Student: The target is a bacterial DUF2093 domain-containing protein: MDTFTPGSQPGEARLRYLDADFEVLKPGRFVLCAVTRKRIALEDLRYWNVDTQEAYFDAETALNRWKLLNGRD

The starting binder is a nanobody, numbered sequentially along its chain: EVQLVESGGGLVQPGGSLRLSCAASGFSISERVKIGWVRRAPGKGEELVARINPSKGTTYYADSVKGRFTISADISKNTAYLQMNSLRVEDTAVYYCARILLGGFVGGLIDIWGQGTLVTVSS

Folding the sequences together gives this model.
Amino acid sequence: MDTFTPGSQPGEARLRYLDADFEVLKPGRFVLCAVTRKRIALEDLRYWNVDTQEAYFDAETALNRWKLLNGRD
Amino acid sequence: EVQLVESGGGLVQPGGSLRLSCAASGFSISERVKIGWVRRAPGKGEELVARINPSKGTTYYADSVKGRFTISADISKNTAYLQMNSLRVEDTAVYYCARILLGGFVGGLIDIWGQGTLVTVSS
């Protein structure tokens, strides 16, 4: 069963997200989108939130999550 | 309207300096966004040069410009700056100011771009 704990699935990486890059804490082939729970291959990973350490499947998901987290000011 | 307007580009000799400005309007640069500079050289892809989180004061620089470029923000003027020192021919590009909402490669999630300002480094 899926868990929300980063790096808990076989093959799931654990990353530390930085402003324009990431560090690999635990090797793996993918991470999970924090919103959709879809697998994101590391070579396809484009969007993340450094403050919450969340990865996102695509730009639309990332933007909608950003709006929710920031109160749509 | 929400806008970013760049200025400060021009022709400069190698070793010279320029300061780019990015004036924001329609939003405050202190409001949980980041401001960055992305450059595009002829025939090359885009490169995130520098990024600042004005509310936290944290910065990012591409390895190609570390030690030579400094990004800063003046919240009272709602403006970000890129001080470019020790310029090289390789720095020749159109420099775009960008509002960056989230991290990622090549600047991440960018929802507003400036018009671009040309920087030419040549003798």

Where does it sit?

Tutor: Across a target strand carrying Y47 and W48, a helical face with A62, L63 and W66, and loops bearing acidic D19 and D51. All structures and outcomes here come from computation, not from an assay.

Student: Binder R51 in CDR2 touches target D19, and L109 in CDR3 touches target Y47, A62 and L63. What is the expected outcome of R51Y/L109I?

Tutor: Probably diminished binding, so the parent sequence stays. The mutant has no reliable placement, leaving no contacts to explain why.

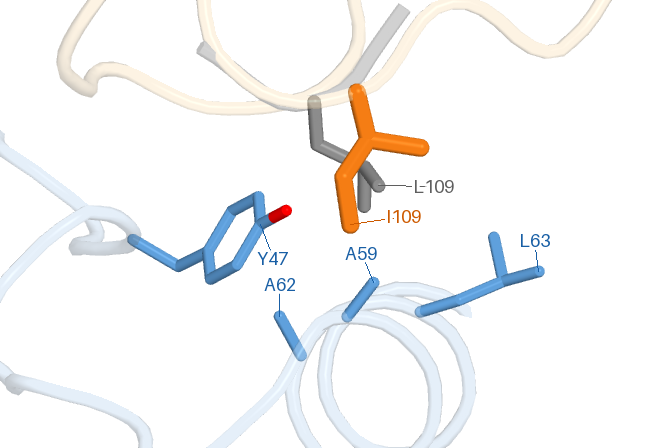
L109I near target Y47, A62 and L63, with the old side chain gray, the new one orange and target residues blue. Each close-up shows one of several predicted models, with close polar atoms joined by dashes; the text goes by what most predictions agree on, which may be fewer bonds.

Student: F105 in CDR3 rests against target D21, F22 and W48. Is F105R an upgrade?

Tutor: Yes, a large predicted upgrade, and it becomes the parent sequence. R105 lies against target R46 and W48, pairs backbones with R46, and hydrogen-bonds to the backbone of L42 and L45. Arginine likely reaches carbonyl oxygens that a phenyl ring cannot satisfy.

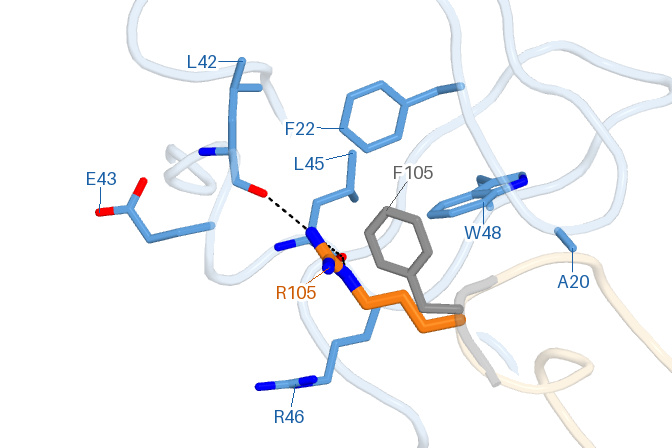
F105R near target F22, L42, L45, R46 and W48.

Student: In CDR3, L101 touches target W66 and makes a backbone hydrogen bond with it, while L102 nestles among target N49, Y56, A62 and W66. How does L101F/L102V compare?

Tutor: It probably underperforms the parent sequence by far, with no dependable pose. A bulkier 101 might crowd the helix, or a shorter 102 might leave a gap.

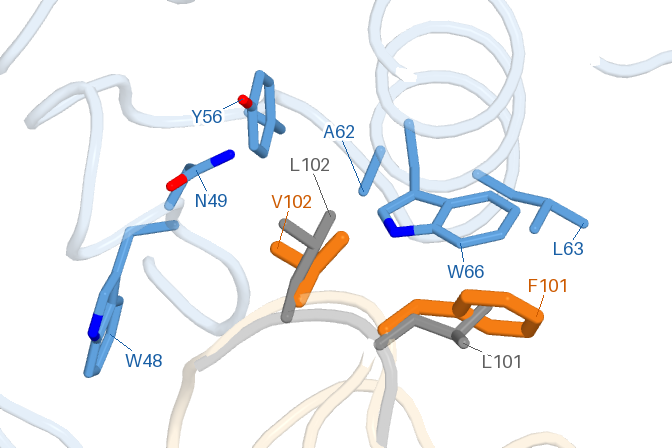
L101F/L102V near target N49, Y56, A62 and W66.

Student: Binder R51 now forms a salt bridge with target D19, and G103 in CDR3 pairs backbones with target W48. How would R51Y/G103I change engagement?

Tutor: It sharply weakens predicted engagement, and no convincing complex emerges. Lost charge or a crowded backbone pairing could be responsible.

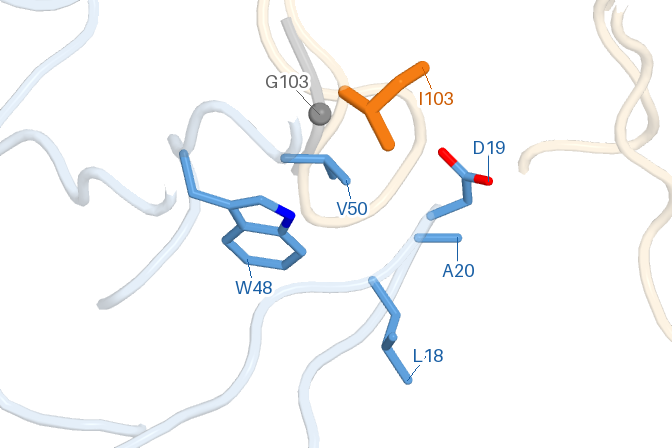
G103I near target D19, W48 and V50.

Student: Binder L101 lies against target W66, and L109 against target Y47, A59, A62 and L63. Does L101W/L109V help or hurt?

Tutor: It is predicted to hurt badly. The placement is uncertain, but both substitutions stay hydrophobic, suggesting that shape matters too.

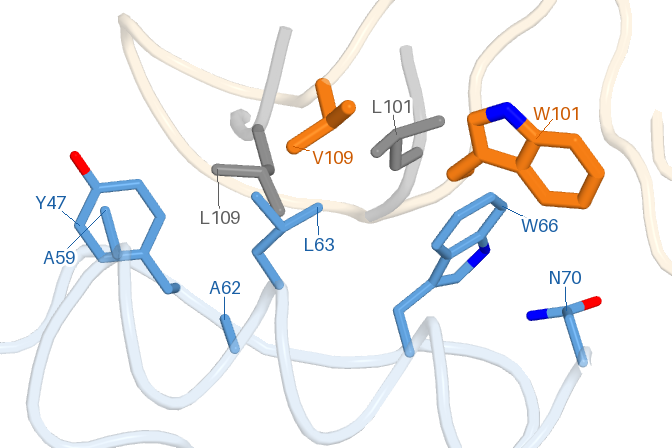
L101W/L109V near target Y47, L63 and W66.

Student: R51K/G103I alters the binder's bridge to target D19 and its backbone partner for target W48. Better binder, worse or equivalent?

Tutor: A far worse binder in the prediction, without a trustworthy pose. Lysine keeps the charge, so suspicion falls on G103I, though it is not isolated.

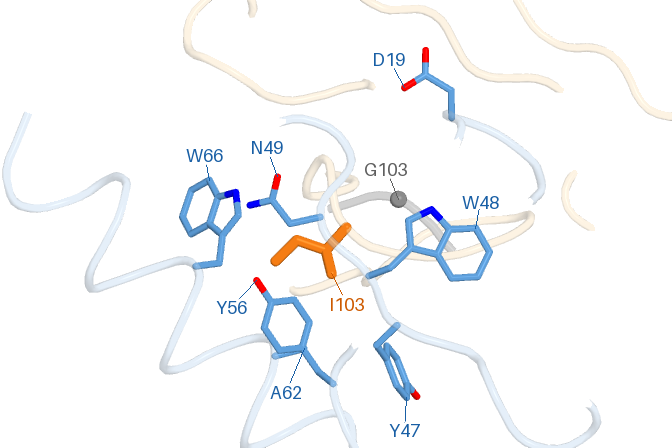
G103I near target Y47, W48 and N49.

Student: K56 in CDR2 forms a salt bridge with target D51, and binder L101 meets target W66. What should I expect from K56P/L101F?

Tutor: Probably much diminished binding, with the arrangement unresolved. Proline removes the charge and constrains the backbone, while phenylalanine may fit poorly.

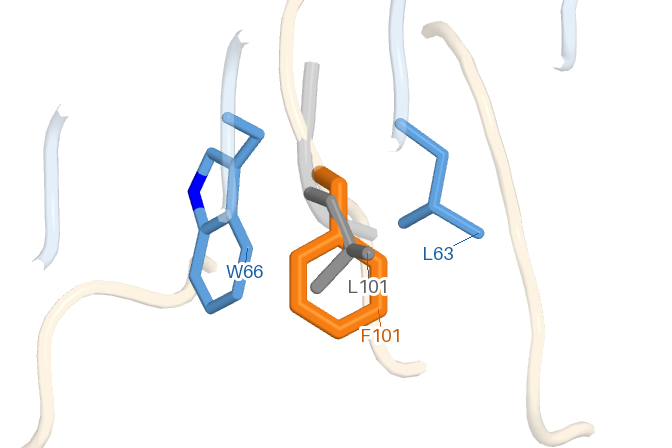
L101F near target L63 and W66.

Student: L101D/L109Q replaces the leucines facing target W66 and the Y47 patch. Is that an upgrade?

Tutor: No, a steep predicted downgrade. No clear pose emerges, but burying polar groups against this hydrophobic surface is plausibly costly.

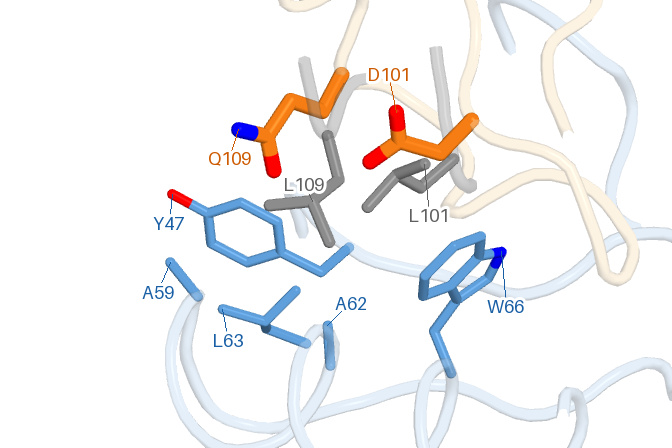
L101D/L109Q near target Y47, L63 and W66.

Student: V33 in CDR1 touches target W66, and binder L109 covers target Y47, A59, A62 and L63. How does V33F/L109M compare?

Tutor: It probably outperforms the parent sequence, and replaces it. F33 still meets target W66, and M109 keeps that patch except A62. Elsewhere, binder K34 gains a salt bridge to target D51, and framework L48 reaches target D19 and A20, while binder Y60 loses A20. The ring may cover tryptophan better, or flexible methionine may let the binder settle differently.

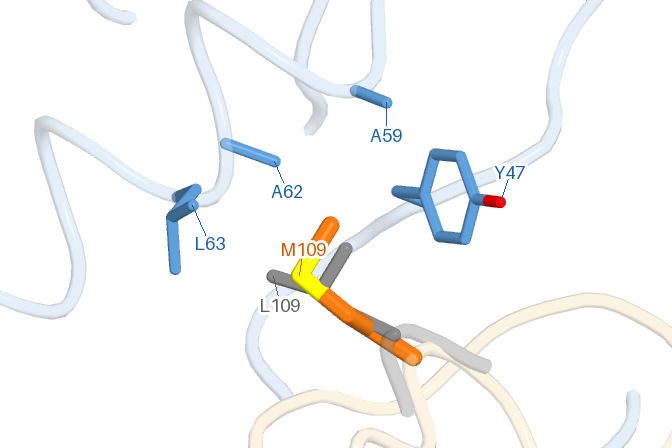
L109M near target Y47, A59, A62 and L63.

Student: R32 in CDR1 touches target N70, hydrogen-bonds to the R72 backbone and bridges to D73. Binder M109 meets target Y47, A59 and L63. How would R32Y/M109I change engagement?

Tutor: It greatly weakens modelled engagement. Y32 keeps only target N70, I109 trades target L63 for A62, and binder L102 loses contact with target W48. The missing polar bonds may matter, as may isoleucine's branching close to the backbone.

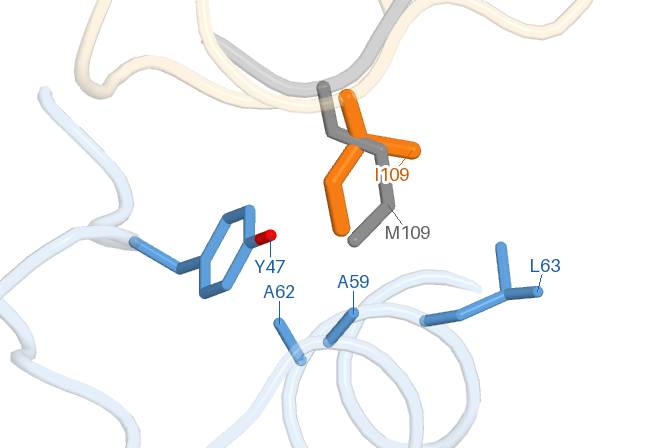
M109I near target Y47, A59, A62 and L63.

Student: With binder R32 still at target N70, R72 and D73, and F33 on target W66, does R32E/F33Y help or hurt?

Tutor: It is predicted to help greatly, and becomes the parent sequence. E32 touches target W66, N70 and R72, forming a salt bridge with R72. Y33 keeps target W66 and adds packing and a hydrogen bond to R72. Converging on that arginine likely outweighs losing the D73 bridge, though neither substitution earns the credit alone.

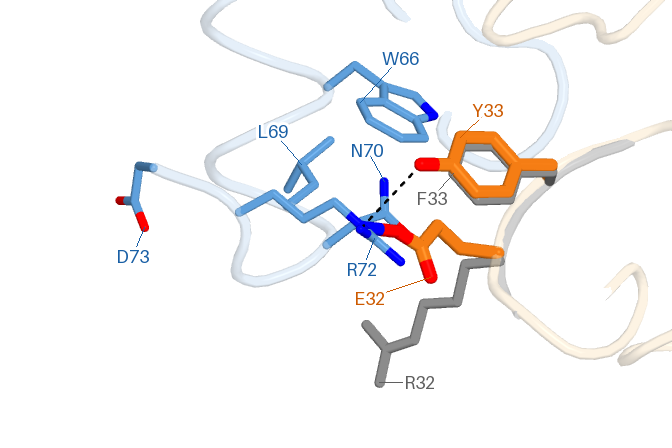
R32E/F33Y near target W66, N70, R72 and D73.

Student: Binder R51 bridges to target D19, while G108 in CDR3 only grazes target Y47. Is R51H/G108F better, worse or equivalent?

Tutor: Far worse by prediction, with no reliable placement. Shorter, mostly neutral histidine may lose the bridge, and phenylalanine may lack room.

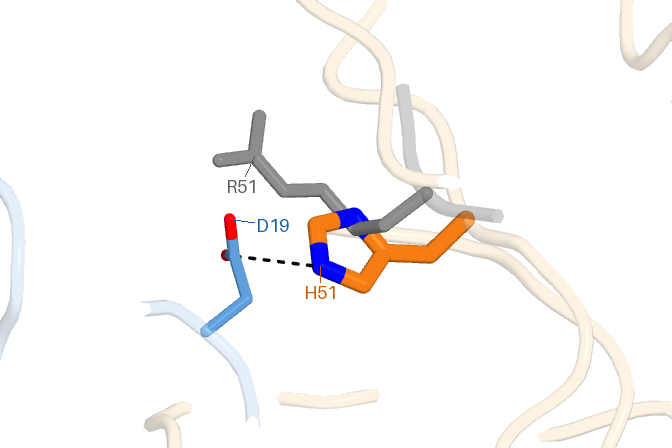
R51H near target D19.

Student: Binder E32 and K56 form salt bridges with target R72 and D51, respectively. What is the expected outcome of E32Y/K56M?

Tutor: Probably diminished binding. Y32 preserves the packing on target W66, N70 and R72 and hydrogen-bonds to R72, but M56 finds no lasting partner. Losing these charge pairs is the likely cost.

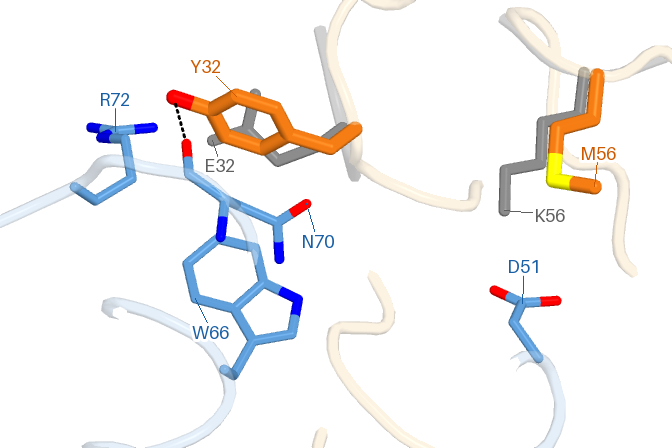
E32Y/K56M near target D51, W66, N70 and R72.

Student: In CDR3, G103 and G104 pair backbones with target W48 and D19, respectively. Is G103Y/G104F an upgrade?

Tutor: No, a severe predicted downgrade, lacking a credible pose. Glycine's small size and flexibility probably allow a close approach that rings would prevent.

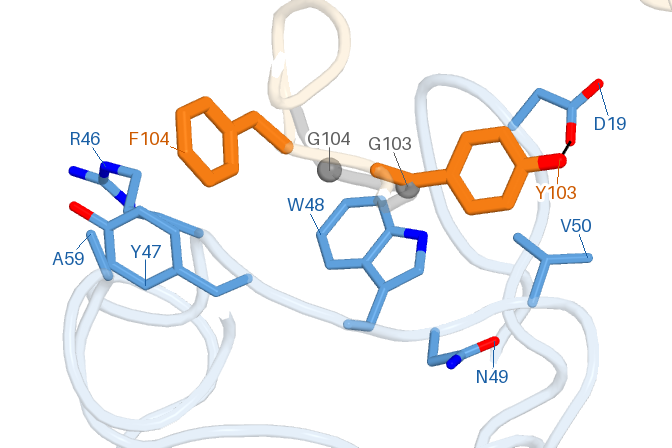
G103Y/G104F near target D19, Y47, W48 and N49.

Student: Binder L102 sits among target N49, Y56, A62 and W66, and R105 bonds to the target backbone at L42, L45 and R46. How does L102I/R105K compare?

Tutor: It probably falls far below the parent sequence. I102 trades target N49 for W48. K105 keeps target R46 and W48 but loses L42 and L45, and binder G104 loses its bond to target D19. Lysine seemingly cannot mimic arginine's spread of hydrogen-bond donors, although isoleucine may also shift the loop.

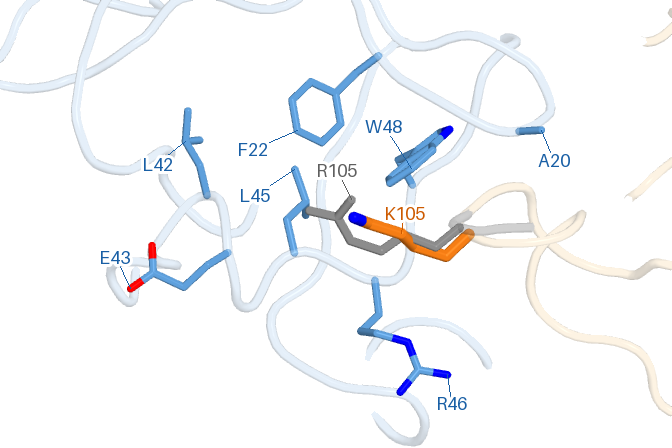
R105K near target L42, L45, R46 and W48.

Student: Binder E32 bridges to target R72, and G103 pairs with target W48. How would E32N/G103F change engagement?

Tutor: It is expected to weaken engagement heavily, and the pose is uncertain. Asparagine lacks the charge, and bulk at 103 may again obstruct the pairing.

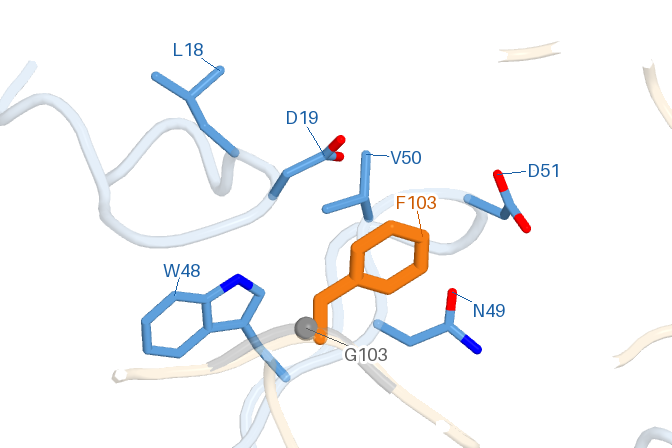
G103F near target D19, W48, N49 and V50.

Student: Which design comes out best overall?

Tutor: The one carrying R32E/V33Y/F105R/L109M, with a confidently modelled interface and far better predicted binding than the start: EVQLVESGGGLVQPGGSLRLSCAASGFSISEEYKIGWVRRAPGKGEELVARINPSKGTTYYADSVKGRFTISADISKNTAYLQMNSLRVEDTAVYYCARILLGGRVGGMIDIWGQGTLVTVSS

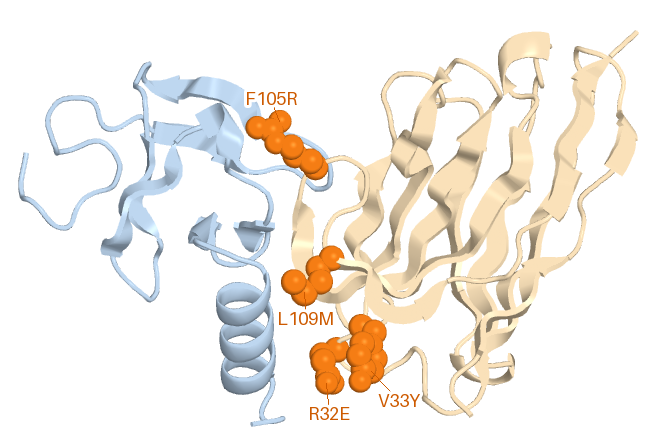
The whole final complex, with the target pale blue, the binder pale orange and side chains that differ from the start as orange spheres.

Student: What does this target want from a binder?

Tutor: The predictions favor a CDR3 that hydrogen-bonds to the target's backbone, using glycines at 103 and 104 and arginine at 105. They favor leucines at binder 101 and 102 around target W66, and methionine at 109 against target Y47 and L63. In CDR1, glutamate at 32 and tyrosine at 33 suit target R72 and W66, while positively charged binder K34, K56 and R51 complement target D51 and D19.

They disfavor bulk at those glycines, aromatic or acidic residues at 101, isoleucine, valine or glutamine at 109, and replacing binder R51 or K56. Only F105R appears alone, so the other preferences are inferred from paired substitutions and modelled contacts.